# A minibinder against the kinase RsbW

## The starting design

The starting design was a 65-residue minibinder that laid two helices against the serine/threonine-protein kinase RsbW from Streptoalloteichus. All structures and binding outcomes here are predictions, with no measurements behind them.

Target sequence: MRRGDGRPGTATDSGRAATNGHGDGGHTAVTNGRAWRTDPVTRVELRLDAAVENLPLLRLVAGDLAMRRDHDLDTISDVQMAVDEAAAALLEVIVGSDTLCCRFEAAPDAVRVSLEAWSAAPAGPDQDSLGWRLLTALVDVVRVSVTAAAGGGHRVCVEFTRTPAGSEAP

Starting binder: SKEEELKFYKELLKDSKKLLKYFKKIFDAMSKDSSEKDKQYLKKKMGETEEIIKSLEEEIKKYEN

Co-folded model of the target and the binder:
């Protein structure tokens, strides 16, 4: 594990104004390109060392974003477990990469997570593993892609979507 | 700040302990007929989580001395 790391550097709403919104209009456009009353999506992107030691940070961010969008405790927990399983699955197969790129989109109707890393090998996650079965049981949609990277090698991506607990049951 | 960093590490520790309980619960519910591959997966996850917990406790200790 690296020393001196572990600061949460980028898990904030950039320019989201708690002050967006006029009392009389019912909606407003925010000058930073966000219209939170009409587009209540929170987005966060993290770039982390590709190591299991960083999974707690991913879970913390995923949980916080889902909570901010008023998702219930079951949904928050499922998203946290899903991000852990998705990241672990990616880490098990990538070759030669130091970096994991994680994108979170939290909206009232869904939480979407995209995990991506470069790999020298074209292999995707082991979809027969217990971890993969746990992931697919926790969320509504899981997508995997392995595509050629511009500078050589491959881009391996795992994406999932979780909707509120009342809409999808295993 | 030093106090905010400590709070951050404590939150990670709390979450990691919750994850460890989650994997232990699944492991304890496994039958003798469960595949060895699945049992080894959970043992690996529990072990990794335990190491992360130990590392977080060491970090927290640096702030509380």
């Amino acid at each position: 594990m690296r020393r001196g790391d572990g600061r949460p550097g980028t898990a904030t709403d950039s320019g989201r104004a708690a002050t967006n919104g006029h009392g009389d209009g019912g909606h407003t456009a925010v000058t930073n390109g966000r219209a939170w009353r009409t587009d209540p999506v929170t987005r966060v992107e993290l770039r982390l060392d590709a190591a299991v030691e960083n999974l707690p940070l991913l879970r913390l961010v995923a949980g916080d974003l889902a909570m901010r969008r008023d998702h219930d405790l079951d949904t928050i927990s499922d998203v946290q477990m899903a991000v852990d399983e998705a990241a672990a699955a990616l880490l098990e197969v990538i070759v030669g990469s130091d970096t994991l790129c994680c994108r979170f989109e939290a909206a009232p109707d869904a939480v979407r997570v995209s995990l991506e890393a470069w790999s020298a090998a074209p292999a995707g996650p082991d979809q027969d593993s217990l971890g993969w079965r746990l992931l697919t049981a926790l969320v509504d949609v899981v997508r995997v892609s392995v595509t050629a990277a511009a500078g050589g090698g491959h881009r391996v991506c795992v994406e999932f979507t979780r909707t509120p607990a009342g809409s999808e049951a295993p | 700040s030093k106090e905010e960093e400590l709070k951050f590490y404590k939150e990670l520790l709390k979450d990691s302990k919750k994850l460890l309980k989650y994997f232990k619960k699944i492991f304890d519910a496994m039958s003798k007929d469960s595949s060895e591959k699945d049992k080894q997966y959970l043992k690996k996850k529990m072990g990794e989580t335990e190491e992360i917990i130990k590392s977080l406790e060491e970090e927290i200790k640096k702030y509380e001395n």

On the binder's first helix, Phe8 and Leu12 covered a hydrophobic patch formed by target Pro56, Leu57 and Leu60. Binder Asp15, Ser16 and Leu19 surrounded target Arg59, while Leu19 and Tyr22 rested on target Met81, and Ile26 on target Leu134.

The second helix was more polar. Its Lys37, Asp38, Lys44 and Lys45 formed salt bridges with target Asp126, Arg133, Glu92 and Asp84, respectively, and its Tyr41 hydrogen-bonded to target Glu85.

## D15Y/L19R/D38E/I52M

The predicted verdict on D15Y/L19R/D38E/I52M was a greatly impaired binder. The mutant could not be placed reliably, so its contacts were unknown. Tyr15 removed the charge that had paired with target Arg59, and Arg19 put a positive charge nearby, a plausible source of repulsion. The second-helix replacements may also have contributed.

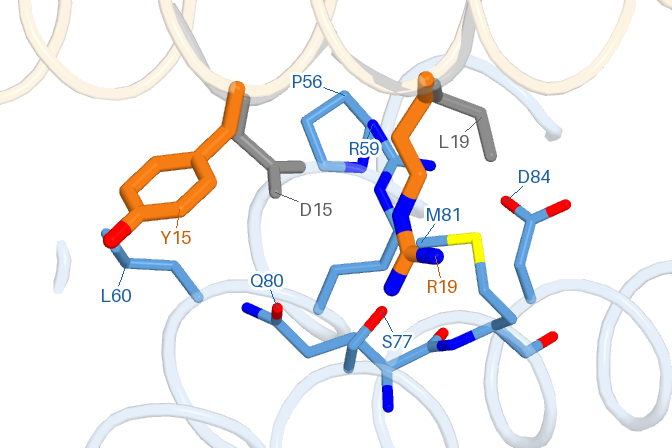
L19R and D15Y overlaid on the earlier pose near target Arg59 and Met81, with old side chains gray, new ones orange and target residues blue. Here and below, any dashes link polar atoms that lie close in one sampled model; the description keeps to bonds found in a majority of the models.

## L19E/K45H/I52L

The L19E/K45H/I52L change seemed to hurt predicted binding badly, and no dependable arrangement emerged. Histidine is shorter than lysine and mostly neutral, so it probably could not sustain the salt bridge to target Asp84. Glu19 also put a charge where leucine had covered target Met81.

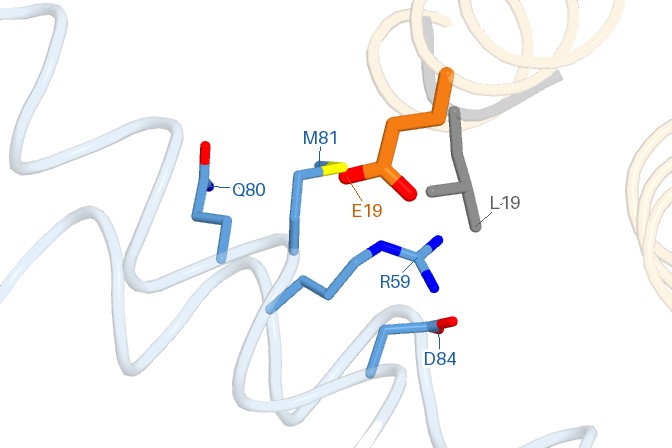
L19E on the earlier pose, near target Arg59, Met81 and Asp84.

## S16Q/L19N

Following S16Q/L19N, the binder was predicted to bind far more weakly, and its position was uncertain. Glutamine may have been too long for the spot where Ser16 hydrogen-bonded to target Arg59, while asparagine offered little of leucine's hydrophobic surface.

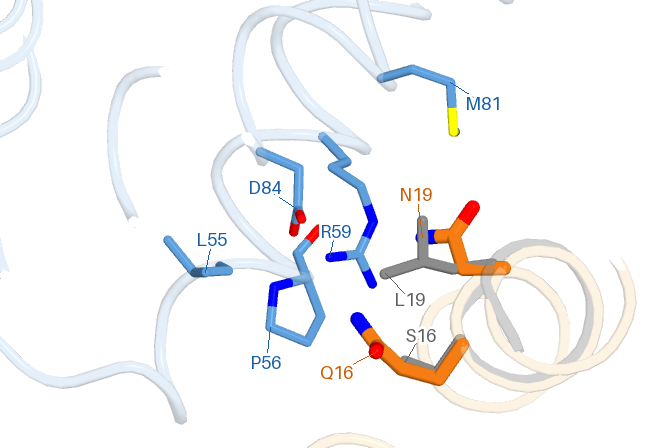
L19N and S16Q on the earlier pose, near target Pro56, Arg59 and Met81.

## F23H/I26L

The outcome of F23H/I26L was a predicted gain in binding, and this mutant became the best design so far. His23, like the phenylalanine before it, only grazed target Asp84 and Glu85, and Leu26 kept the contact with target Leu134. Binder Lys45, however, added a salt bridge to target Glu85. A smaller, polar ring may have suited this acidic neighborhood, although neither replacement was tested alone.

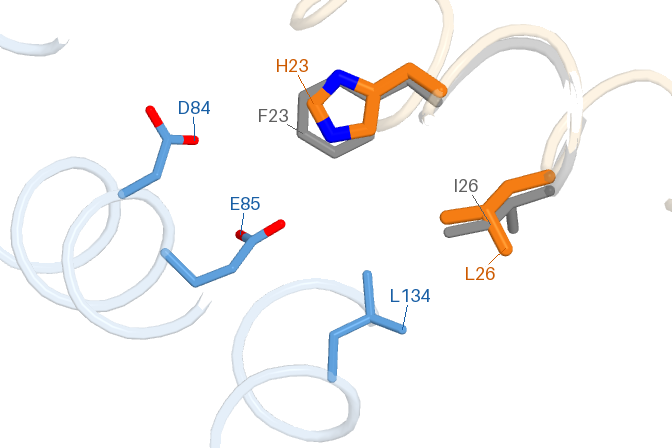
F23H and I26L with target Asp84, Glu85 and Leu134.

## H23N/K44Y/I52F

For H23N/K44Y/I52F, the computed verdict was severe impairment relative to the best design so far, with no trustworthy complex. Tyr44 gave up the charge that had paired with target Glu92, and Phe52 may have crowded target Glu53 and Pro56. The part played by Asn23 was unclear.

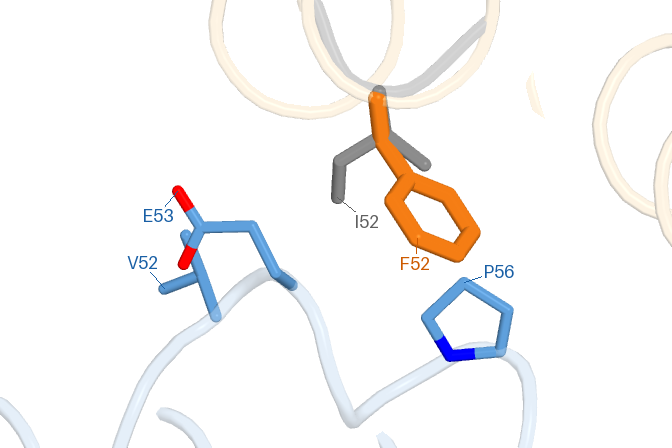
I52F on the earlier pose, near target Val52, Glu53 and Pro56.

## L12I/S16Y/D38V

L12I/S16Y/D38V appeared to do great harm to modelled binding and left the placement unresolved. Val38 could not replace aspartate's salt bridge to target Arg133, and Tyr16 set a large ring where serine had met target Arg59. Ile12 may also have fitted the hydrophobic patch less well.

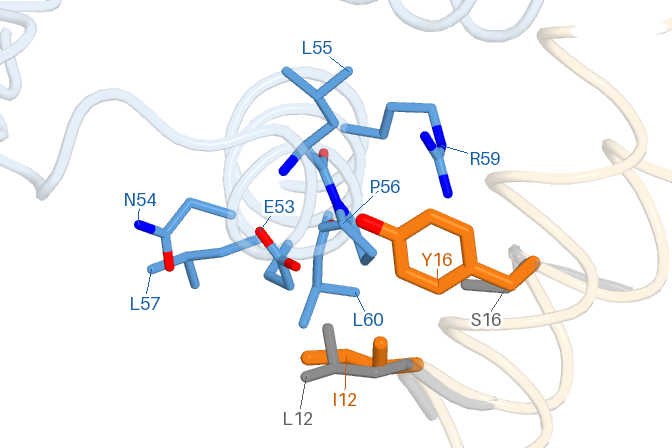
S16Y and L12I on the earlier pose, near target Pro56, Arg59 and Leu60.

## L19W/K44V

After L19W/K44V, the binder was expected to bind more weakly. Leu19 had by now rested only on target Arg59, whereas Trp19 also reached Met81 and Asp84. Yet binder Asp15 lost its packing against that arginine, and Ser16 its hydrogen bond to it. Val44 forfeited the salt bridge to target Glu92. The added contacts apparently did not repay these losses.

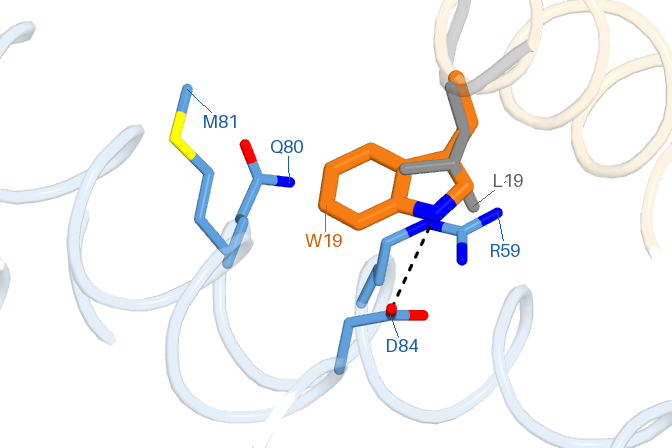
L19W near target Arg59, Met81 and Asp84, with the old binder laid onto the new pose.

## D15M/K45Y

The result of D15M/K45Y was a large loss of predicted binding, without a credible bound structure. Both replacements removed charges: Asp15 had paired with target Arg59, and Lys45 with target Asp84 and Glu85. Leaving that acidic pair without a positive partner was probably costly.

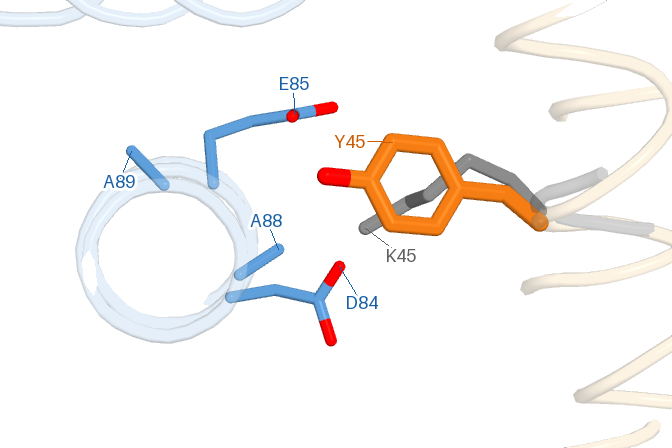
K45Y on the earlier pose, near target Asp84, Glu85 and Ala88.

## L12F/S16D/L19R/K45R

The prediction for L12F/S16D/L19R/K45R was a much poorer binder. Several contacts looked attractive: Phe12 added target Leu57, Asp16 formed a salt bridge with target Arg59, and Arg45 kept lysine's bridges while reaching target Ala88. However, Arg19 placed its positive charge beside target Arg59, binder Asp15 stopped packing there, and binder Phe8 left target Leu57 and Leu60. Repulsion and lost packing plausibly outweighed the gains.

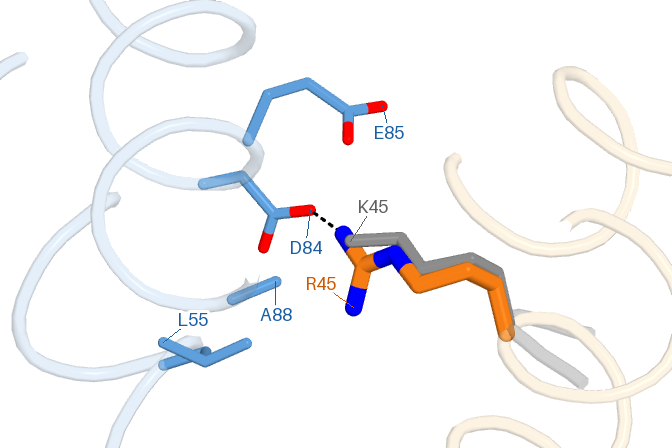
K45R with target Asp84, Glu85 and Ala88.

## L19F/D38K/I52A

The L19F/D38K/I52A change seemed very damaging to predicted binding, and no clear docking was found. Lys38 reversed the charge facing target Arg133, Ala52 shortened the side chain that had met target Glu53 and Pro56, and Phe19 added bulk near target Arg59. Any of these could have contributed.

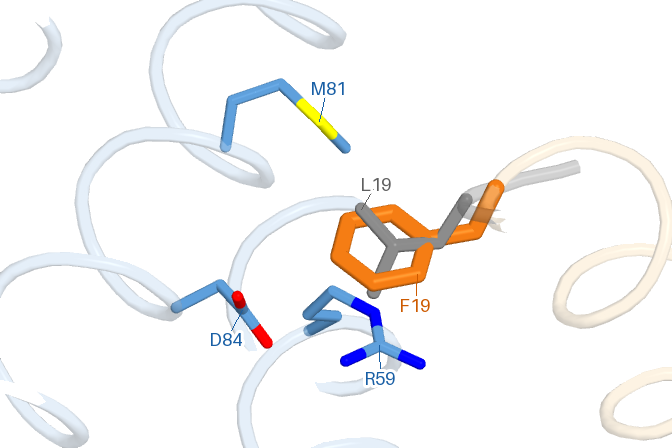
L19F on the earlier pose, near target Arg59, Met81 and Asp84.

## L12W/L19R/K37H

With L12W/L19R/K37H, computed binding was far weaker and the geometry doubtful. Arg19 again risked repelling target Arg59. Trp12 may have overfilled the hydrophobic patch, and His37 probably surrendered the salt bridge to target Asp126.

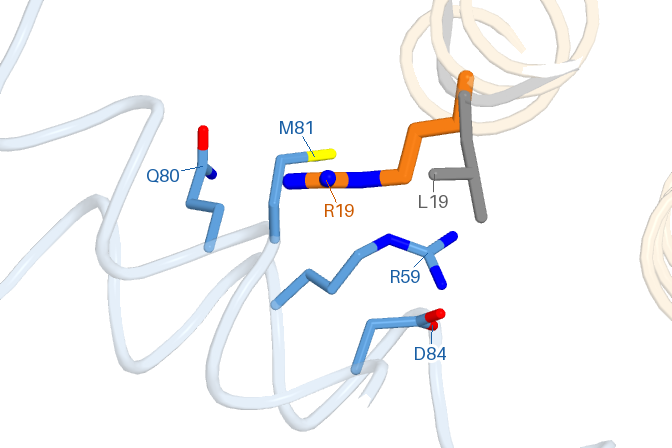
L19R on the earlier pose, near target Arg59 and Met81.

## D15S/Y22F/K45R

The outcome of D15S/Y22F/K45R was stronger predicted binding, and these replacements joined F23H/I26L in the best design so far. Ser15 exchanged a salt bridge with target Arg59 for a hydrogen bond, showing that an acid was dispensable here. Phe22 kept target Met81 and added Leu134, a fitting environment for a ring without a hydroxyl. Arg45 held target Asp84 and Glu85 and lay against Ala88.

Elsewhere, binder Lys18 and His23 gained hydrogen bonds to target Ser77 and Glu85, respectively, while Leu19 lost contact with target Arg59. No single replacement could take the credit, and K45R had already appeared in a much poorer combination.

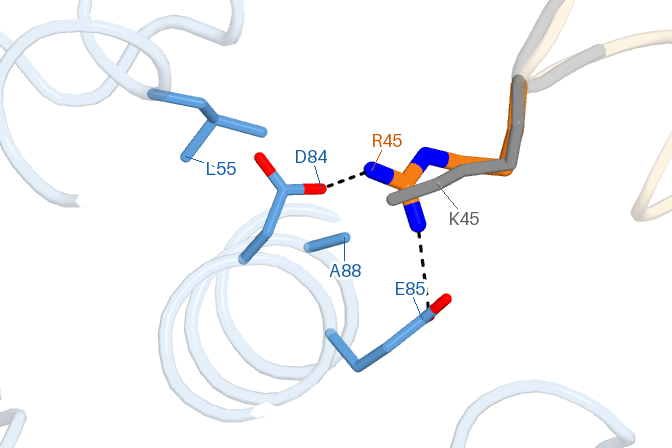
K45R beside target Leu55, Asp84, Glu85 and Ala88.

## Y41L/R45K

The modelled verdict on Y41L/R45K was a sharply impaired binder. Tyr41 had hydrogen-bonded to target Glu85 and covered Leu130 and Gly131, whereas Leu41 merely brushed the surface. Lys45 kept the salt bridges but lost target Ala88. Because lysine had served in earlier designs, losing tyrosine was the likelier cause, though it was not isolated.

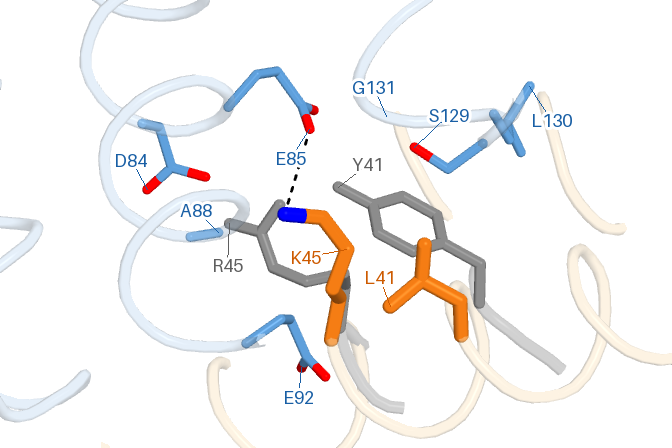
R45K and Y41L with target Asp84, Glu85, Leu130 and Gly131.

## L42M/K44L

L42M/K44L seemed to hurt predicted binding. Met42 still lay against target Leu130, but Leu44 lost the salt bridge to target Glu92 and found no lasting partner. Binder Phe22 also slipped off target Leu134. Every mutant lacking Lys44 had fared worse, suggesting that its charge mattered.

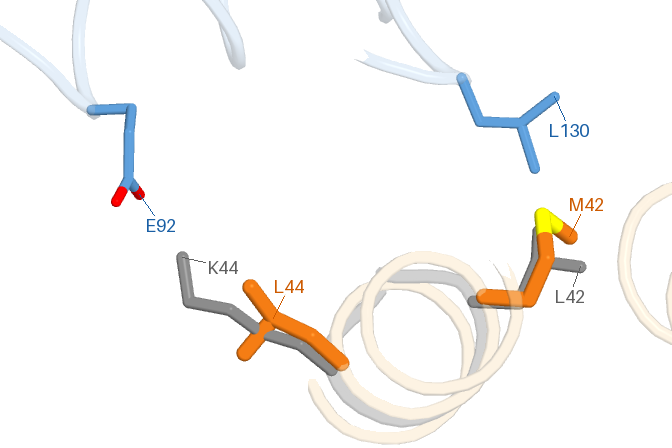
L42M and K44L with target Glu92 and Leu130.

## S16D/L19A/F22Y/K62E

Following S16D/L19A/F22Y/K62E, binding was predicted to weaken. Asp16 met target Pro56 and paired with Arg59, and Ala19 touched target Arg59 and Met81, whereas Leu19 had shifted to target Asp84. Against this, Tyr22 lost target Leu134, binder Phe8 lost target Leu57, and binder Lys18 lost its bond to target Ser77. These scattered losses may explain the decline. Position 62 made no stable target contact before or after.

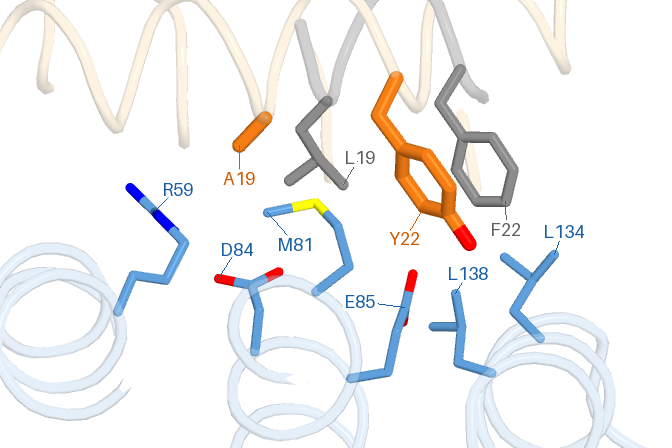
F22Y and L19A with target Arg59, Met81 and Leu134.

## S16A/K18M/L19A/E51V

S16A/K18M/L19A/E51V brought a predicted gain in binding and was carried forward. Met18 traded a hydrogen bond to target Ser77 for packing against Arg59 and Gln80. Ala19 met target Arg59 and Met81, Ala16 gave up serine's hydrogen bond, and Val51, like the glutamate before it, had no persistent target partner.

Binder Ser15 now lay against target Pro56 and hydrogen-bonded to its backbone. Binder Leu12 moved from target Leu60 to Leu57, and binder Ile52 left target Pro56. Smaller side chains may have let the helix settle more snugly, but Ala19 had also appeared in a weaker mutant, so context evidently mattered.

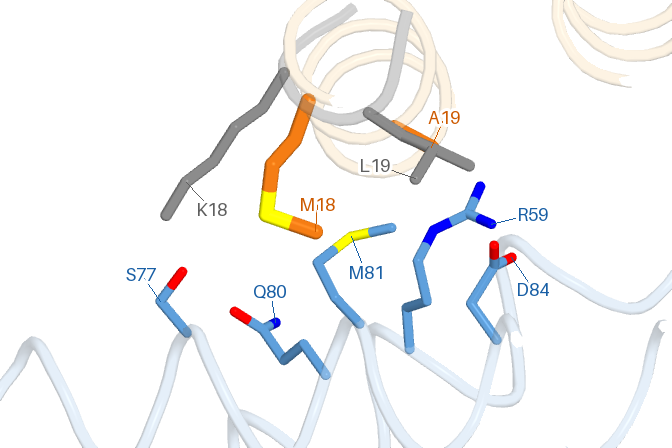
K18M and L19A with target Arg59, Ser77, Gln80 and Met81.

## The final design

The best design overall carried D15S/S16A/K18M/L19A/Y22F/F23H/I26L/K45R and was predicted to bind far better than the start, with a confidently modelled interface.

Final binder: SKEEELKFYKELLKSAKMALKFHKKLFDAMSKDSSEKDKQYLKKRMGETEVIIKSLEEEIKKYEN

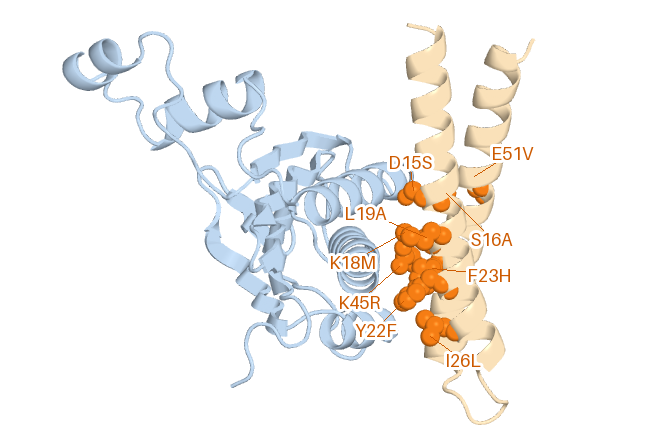
The final complex, with the target pale blue, the binder pale orange and side chains that differ from the start as orange spheres.

## What this target wants

On the first helix, the predictions favored small, neutral side chains at binder positions 15, 16 and 19, with Met18 alongside target Arg59. Hydrophobic residues flanked them: Phe8 and Leu12 on the patch around target Leu57, Phe22 on target Met81, and Leu26 on target Leu134.

Target Asp84 and Glu85 were best served by binder Arg45, with hydrogen bonds from His23 and Tyr41. The favored designs also kept Tyr41 and Leu42 against target Leu130, and Lys37, Asp38 and Lys44 opposite their charged partners.

The predictions disfavored combinations that put bulky, charged or polar residues at binder position 19, enlarged positions 12 or 16, removed Tyr41, or broke the second helix's salt bridges. Since replacements always came in groups, these preferences remain inferences about each position.